Biochemist: How does a binder cover a greasy stretch of helix while accommodating the lysines and glutamates around it? That is the problem posed by this site on a Staphylococcus protein from genomic island nu Sa alpha2.

The target sequence is: MVSEEEFRLLKQSITELAAKMGNNQLETYSVSLLFLEMEYGLESFDKIFTAFLRYTSERHSDDMNAEDLKVLIDKYNESNHEISDFMKNKIIIGFATNYIPSLGELATELQTDMICNGIKKENN

The starting 80-residue minibinder is: SSEAEEKREFREAMEANLAGFREDLDFLKAKAEKLAKKYAGDPVLRALYEEEIIPLLDAAERRLDDKGDQDYDAVWRAYQ

Predicted complex (target, then binder):
Amino acid sequence: MVSEEEFRLLKQSITELAAKMGNNQLETYSVSLLFLEMEYGLESFDKIFTAFLRYTSERHSDDMNAEDLKVLIDKYNESNHEISDFMKNKIIIGFATNYIPSLGELATELQTDMICNGIKKENN
Amino acid sequence: SSEAEEKREFREAMEANLAGFREDLDFLKAKAEKLAKKYAGDPVLRALYEEEIIPLLDAAERRLDDKGDQDYDAVWRAYQ
Repeated sequence: MVSEEEFRLLKQSITELAAKMGNNQLETYSVSLLFLEMEYGLESFDKIFTAFLRYTSERHSDDMNAEDLKVLIDKYNESNHEISDFMKNKIIIGFATNYIPSLGELATELQTDMICNGIKKENN
Repeated sequence: SSEAEEKREFREAMEANLAGFREDLDFLKAKAEKLAKKYAGDPVLRALYEEEIIPLLDAAERRLDDKGDQDYDAVWRAYQ
């Protein structure tokens, strides 16, 4: 049920956070926590996750790109508000590091781009 | 930079990470309480909150407290 799904997303968030504390991973995210912060539900989470899995199963890693994944995120956006590009990058990195290893190279590229873009913004 | 500056910067980064974990855990606690109130009339969901969510939050908080109690000098030496 919808109410049980809300508690399940909460459990996933706590589990991911605890794992992050234990692994000393930098530049990674509890992806379930991101969905809770956006006030999204487990249905959106599962739809995006399934779409990401299908996308990666149909392509070699060198044919994958972040813009395709961002289109998939927007497709299952539950709100009338746009999800920022920065938040979409976090979602992609979060799925890659917690659930979908085949996205690992793309996630590394996004982490690098986010650092470089942050430097540019501070210097401008 | 000197070894003293590197050790201080490492300590500050570790303290910032702990603060970030605390903020995330506090958010999850608040969210859990909000959901528990929202579904207070459902005995199945109350049991889920009391028997699964609360123990998970308590375990996460204990892990966070353990990281905060670490011997900082030992952690820094291992980082070297």

Structural biologist: The binder meets that surface with its first two helices. All structures here, and the effects of each replacement, are computed predictions rather than measurements.

Biochemist: Does K67->L in the binder favour binding or disfavour it?

Structural biologist: Favours it, in the prediction. On helix 2, lysine touches target M21 and hydrogen-bonds to its backbone. Leucine gives up that bond but rests against target M21 and N24, and a nonpolar side chain plausibly suits the methionine. Binder N17 and L25 also gain contacts with target L26 and L17, respectively. This becomes the best design so far.

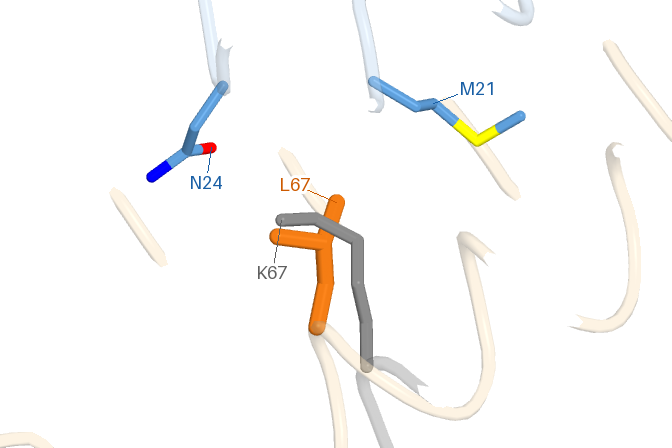
K67->L beside target M21 and N24, with the old side chain gray, the new one orange and target residues blue. Throughout, dashed lines are the polar contacts of just the one model drawn; some don't hold up in repeat predictions, and the text doesn't count them.

Biochemist: With L35->E added, does the binder become less sticky toward the target?

Structural biologist: Yes, it is predicted to be far less sticky. Leucine on helix 1 lies against target E6, F7 and L10. The candidate has no reliable placement, probably because glutamate brings charge to a greasy patch beside another acid.

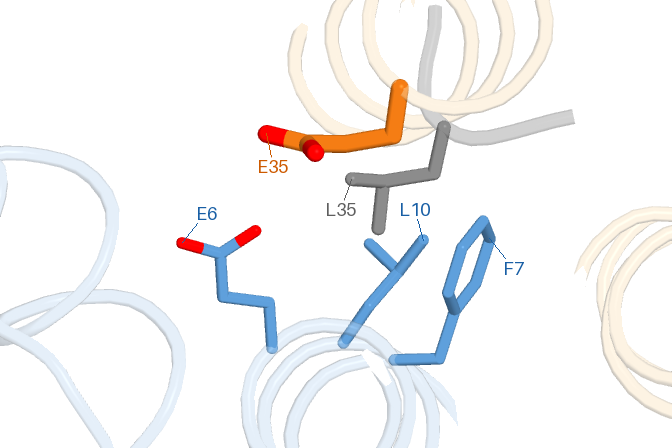
L35->E with target E6, F7 and L10.

Biochemist: Does F27->I/L28->Y help or hurt?

Structural biologist: It hurts predicted binding badly. On helix 1, F27 meets target L33, L36 and E37, while L28 nestles against target S13, I14 and L33. Reshaping both may spoil the fit, but the new arrangement is uncertain and neither can be blamed alone.

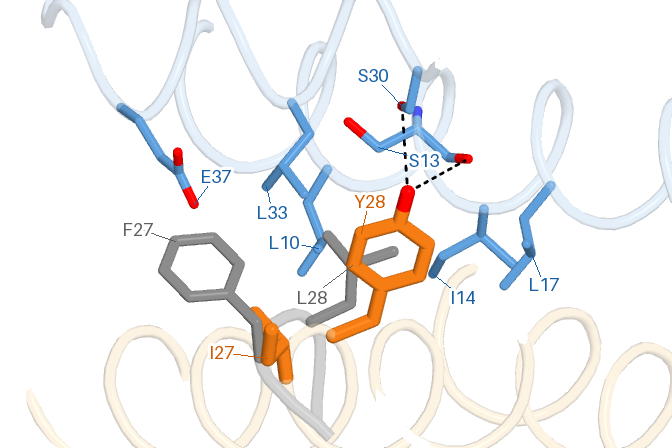
F27->I/L28->Y among target residues including S13, I14, L33 and E37.

Biochemist: Tell me what F21->L/L64->I does to affinity.

Structural biologist: It sharply lowers the expected affinity. F21 on helix 1 covers target L17, K20 and M21, and L64 on helix 2 touches that same methionine. No dependable complex emerges, so retaining hydrophobic character apparently isn't enough for this pair.

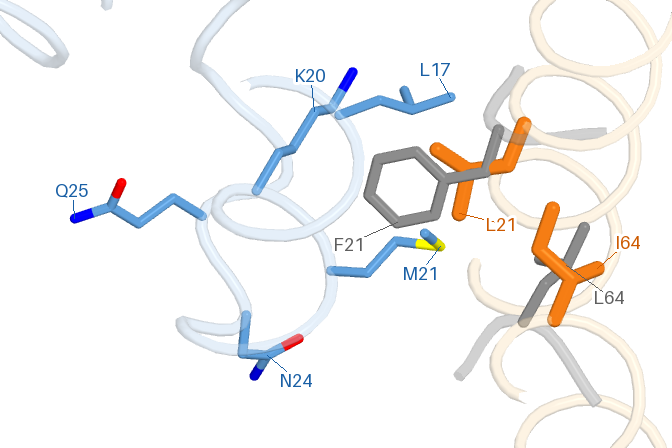
F21->L/L64->I near target L17, K20 and M21.

Biochemist: Good or bad for binding: L67->H?

Structural biologist: Bad, as modelled. Histidine keeps leucine's contacts with target M21 and N24 and adds hydrogen bonds to N24 and the M21 backbone, while binder L25 loses target L17. Those bonds may not repay the cost of stripping water from a polar ring. Leucine stays.

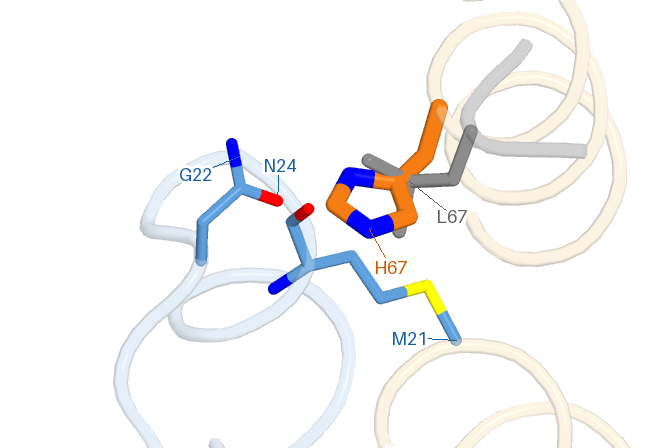
L67->H with target M21, G22 and N24.

Biochemist: Is E52->Y an upgrade?

Structural biologist: No, a large predicted downgrade. E52 on helix 2 forms a salt bridge with target K11. Neutral tyrosine cannot supply that charge pairing, which may be why this candidate finds no convincing binding position.

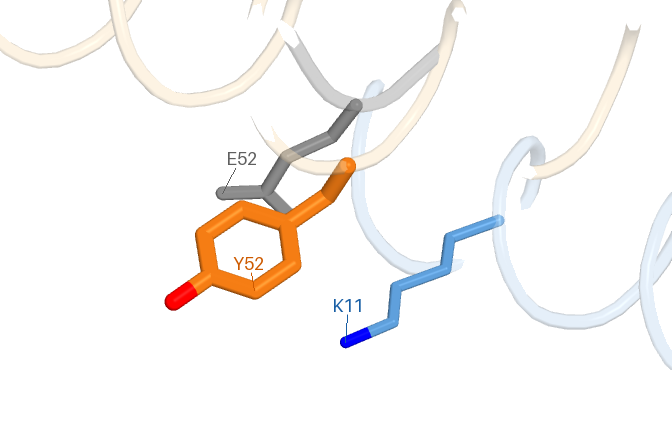
E52->Y beside target K11.

Biochemist: Does Y39->F/L56->Y favour binding or disfavour it?

Structural biologist: It strongly disfavours modelled binding. Y39 on helix 1 touches target S3, E6 and F7 and hydrogen-bonds to E6; L56 on helix 2 lies against target K11 and I14. The missing hydroxyl, the added bulk at 56, or both could be responsible, but the resulting geometry is unreliable.

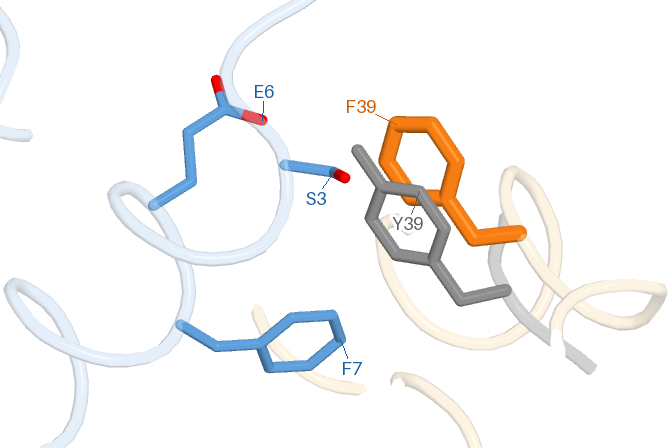
Y39->F with target S3, E6 and F7.

Biochemist: With D24->L/Q70->M, does the binder become less sticky?

Structural biologist: Yes, far less, by prediction. D24 on helix 1 contacts target L17 and L33 near the like charge of E37, while the binder's loop residue Q70 only grazes target N24. Leucine might seem a relief there, yet the candidate cannot be placed with confidence. The contacts don't explain it.

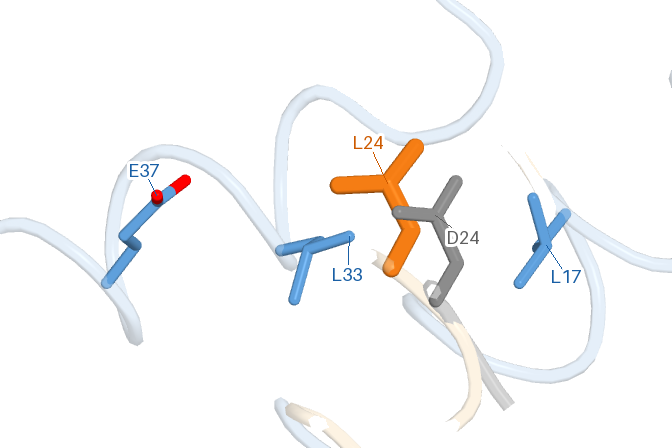
D24->L with target L17, L33 and E37.

Biochemist: Does A32->W help or hurt?

Structural biologist: It greatly hurts computed binding. Alanine on helix 1 just brushes target L10, and tryptophan yields no trustworthy complex. Perhaps there is too little room for its large ring.

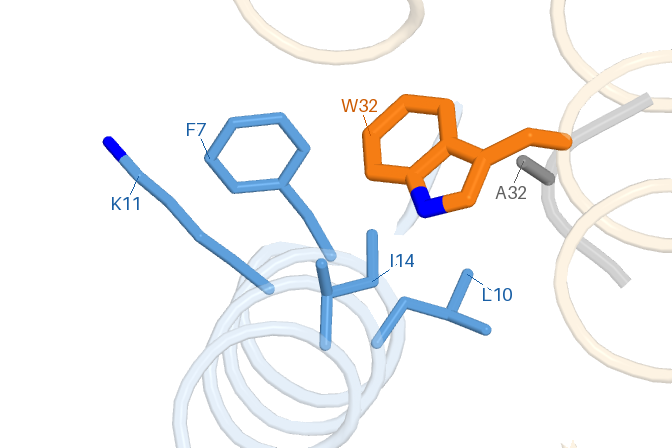
A32->W near target F7, L10, K11 and I14.

Biochemist: Tell me what E52->K does to affinity.

Structural biologist: It lowers predicted affinity steeply. The salt bridge to target K11 would give way to facing positive charges. The placement is doubtful, but together with the tyrosine result, this suggests that the acid matters.

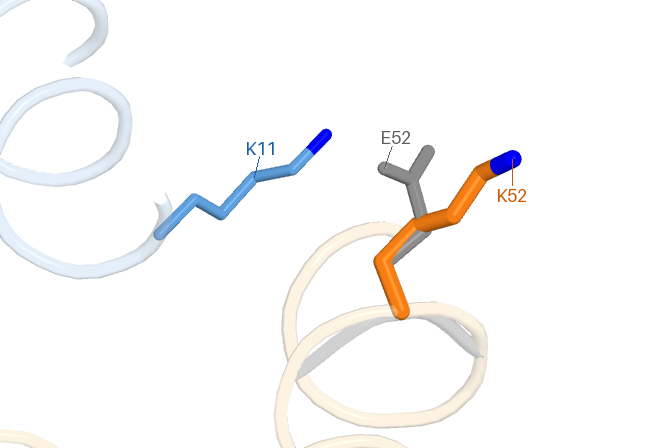
E52->K laid onto the earlier design's pose, beside target K11.

Biochemist: Good or bad for binding: L28->Q?

Structural biologist: Very bad, in the prediction. Leucine sits against target S13, I14 and L33, whereas glutamine leaves the complex unresolved. Burying an amide among those largely nonpolar neighbours is probably costly.

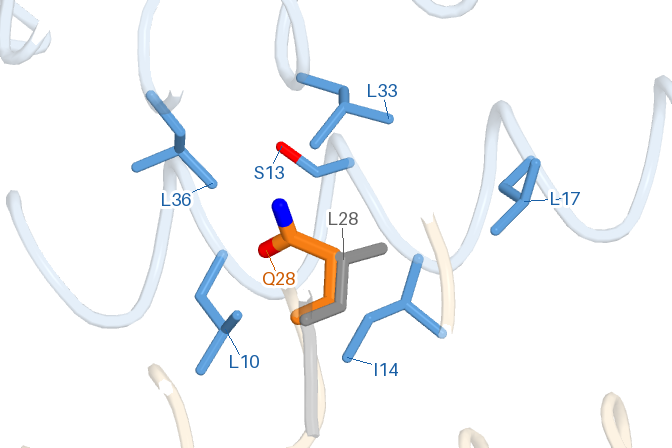
L28->Q laid onto the earlier design's pose, near target S13, I14 and L33.

Biochemist: Is F21->D/R63->K an upgrade?

Structural biologist: Yes, a large predicted upgrade. Aspartate still touches target L17 and M21, and turns the contact with K20 into a salt bridge. On helix 2, K63 keeps arginine's hydrogen bond to the target A18 backbone, while its packing shifts from A18 and G22 to M21. Binder L67 gains target G22, Y79 on helix 3 gains target Q25, and binder N17 loses target L26. The salt bridge is an attractive explanation, though the replacements arrive together. Both join L67 in the best design so far.

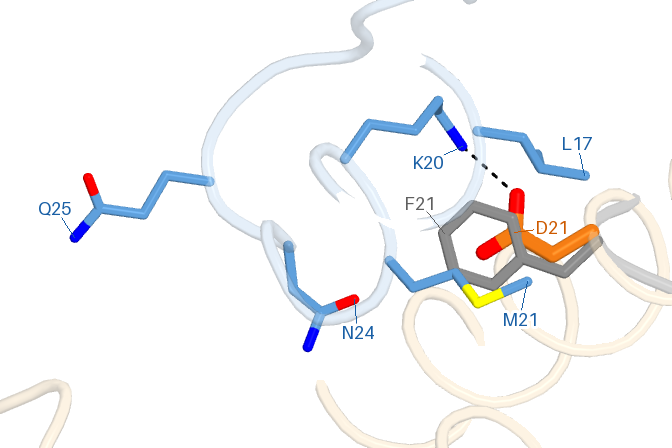
F21->D near target L17, K20 and M21.

Biochemist: Does L28->R/L67->F favour binding or disfavour it?

Structural biologist: It heavily disfavours predicted binding. L28 now contacts target L10, S13, I14 and L33, and L67 meets target M21 and G22. No credible arrangement results. I suspect the charge entering a greasy patch, although phenylalanine's bulk may contribute.

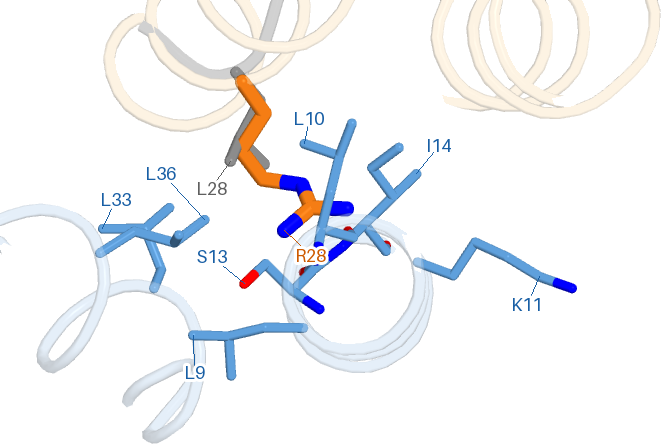
L28->R laid onto the earlier design's pose, near target L10, S13, I14 and L33.

Biochemist: With N17->Q/L28->H, does the binder become less sticky?

Structural biologist: Yes, much less, as computed. N17 on helix 1 only skims target N23, N24 and E27; glutamine hydrogen-bonds to the N23 backbone. Histidine hydrogen-bonds to target S13 and touches I14 and L17, but lacks leucine's contacts with L10 and L33.

Nearby, binder D24 leaves target L33 and E37 for a salt bridge with K20. Binder K31 pairs with target E37 and reaches L36, which binder F27 loses. The new polar bonds seemingly cannot make up for disturbed hydrophobic packing, though neither replacement is isolated.

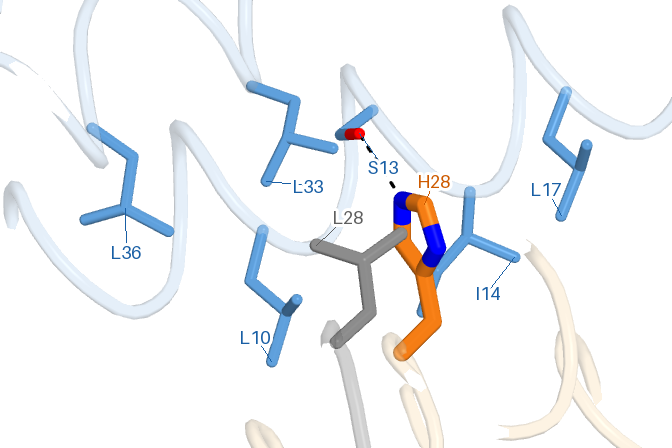
L28->H among target residues including L10, S13, I14, L17 and L33.

Biochemist: Does L56->A help or hurt?

Structural biologist: Neither, as far as the prediction can tell. Alanine keeps target I14 but loses K11. Meanwhile binder E52, L45 and Y49 gain packing against target K11, E4 and F7, respectively, which may compensate. The best design so far keeps leucine.

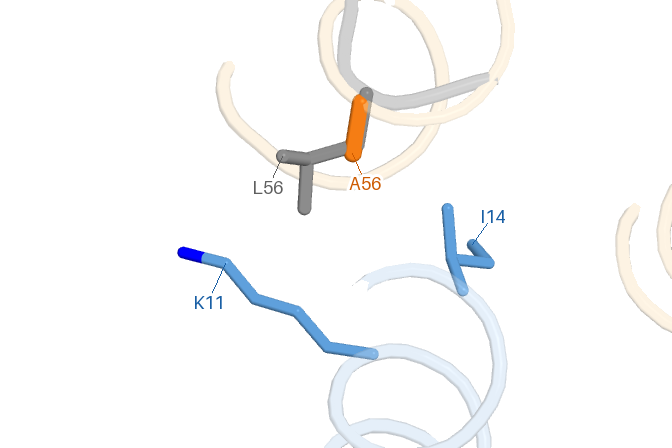
L56->A with target K11 and I14.

Biochemist: Tell me what D21->L does to affinity.

Structural biologist: It lowers modelled affinity a great deal. Leucine touches target K20 and M21 but loses the salt bridge and the L17 contact. Binder L67 and Y79 also lose target G22 and Q25, although binder N17 and K63 regain packing against target L26 and A18. Since K63 is retained, this supports a role for aspartate itself, probably through its charge.

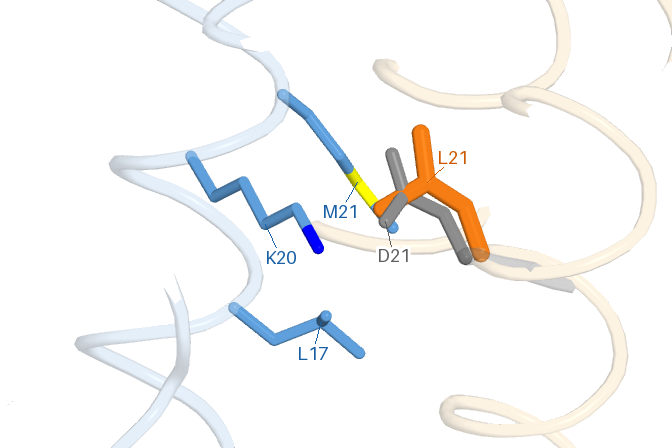
D21->L with target L17, K20 and M21.

Biochemist: Good or bad for binding: D24->A/L28->F?

Structural biologist: Very bad, as predicted. Alanine would remove the repulsion with target E37, but shortens a side chain touching target L17 and L33. Phenylalanine may crowd leucine's place among target L10, S13, I14 and L33. Without a reliable complex, either explanation remains tentative.

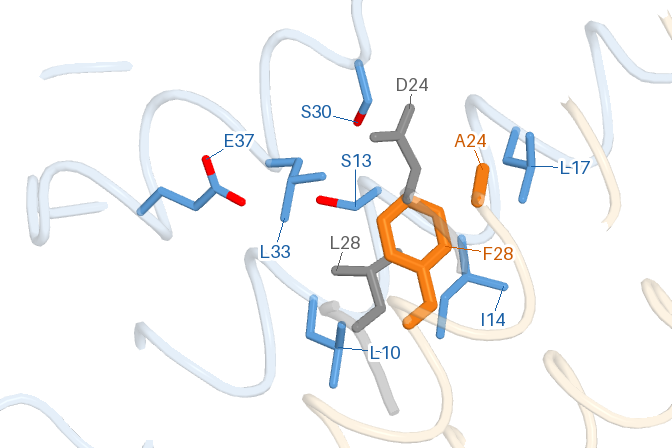
D24->A/L28->F near target L10, S13, I14, L17, L33 and E37.

Biochemist: Which design comes out best overall?

Structural biologist: The one carrying F21->D/R63->K/K67->L. It is predicted to bind far better than the start, with a confidently modelled interface.

Its sequence is: SSEAEEKREFREAMEANLAGDREDLDFLKAKAEKLAKKYAGDPVLRALYEEEIIPLLDAAERKLDDLGDQDYDAVWRAYQ

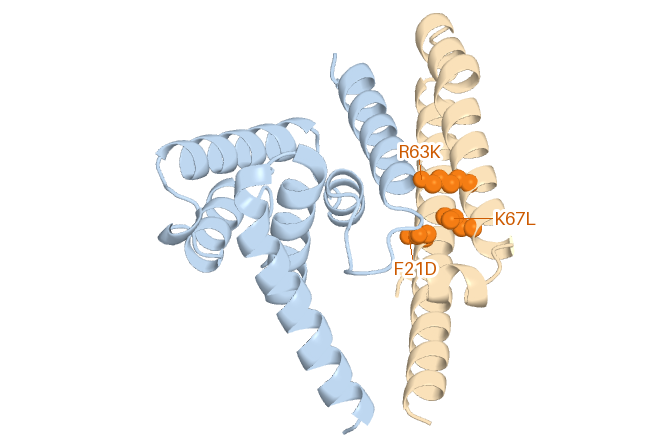
The final complex, with the target pale blue, the binder pale orange and side chains that differ from the start as orange spheres.

Biochemist: What does this target want from a binder?

Structural biologist: The predictions favour a closely fitted hydrophobic centre with complementary charges around it. Binder L28 and L35, alongside I53 and L57, cover the strip formed by target F7, L10 and I14. Aromatic F27 and Y39 extend the binder's contact surface, though their individual importance is untested. Acids are favoured at binder 21 and 52, opposite target K20 and K11. Near target M21, leucine is preferred at binder 67 over lysine or histidine, while either arginine or lysine at 63 reaches the target backbone. Binder position 56 tolerates alanine.

The predictions argue against polar side chains at 28, an acid at 35, great bulk at 32, and removing the acid at 21 or 52. Every candidate that replaces L28 fares far worse, although only glutamine is tried alone. Extra hydrogen bonds appear to be a poor trade here when they cost hydrophobic packing.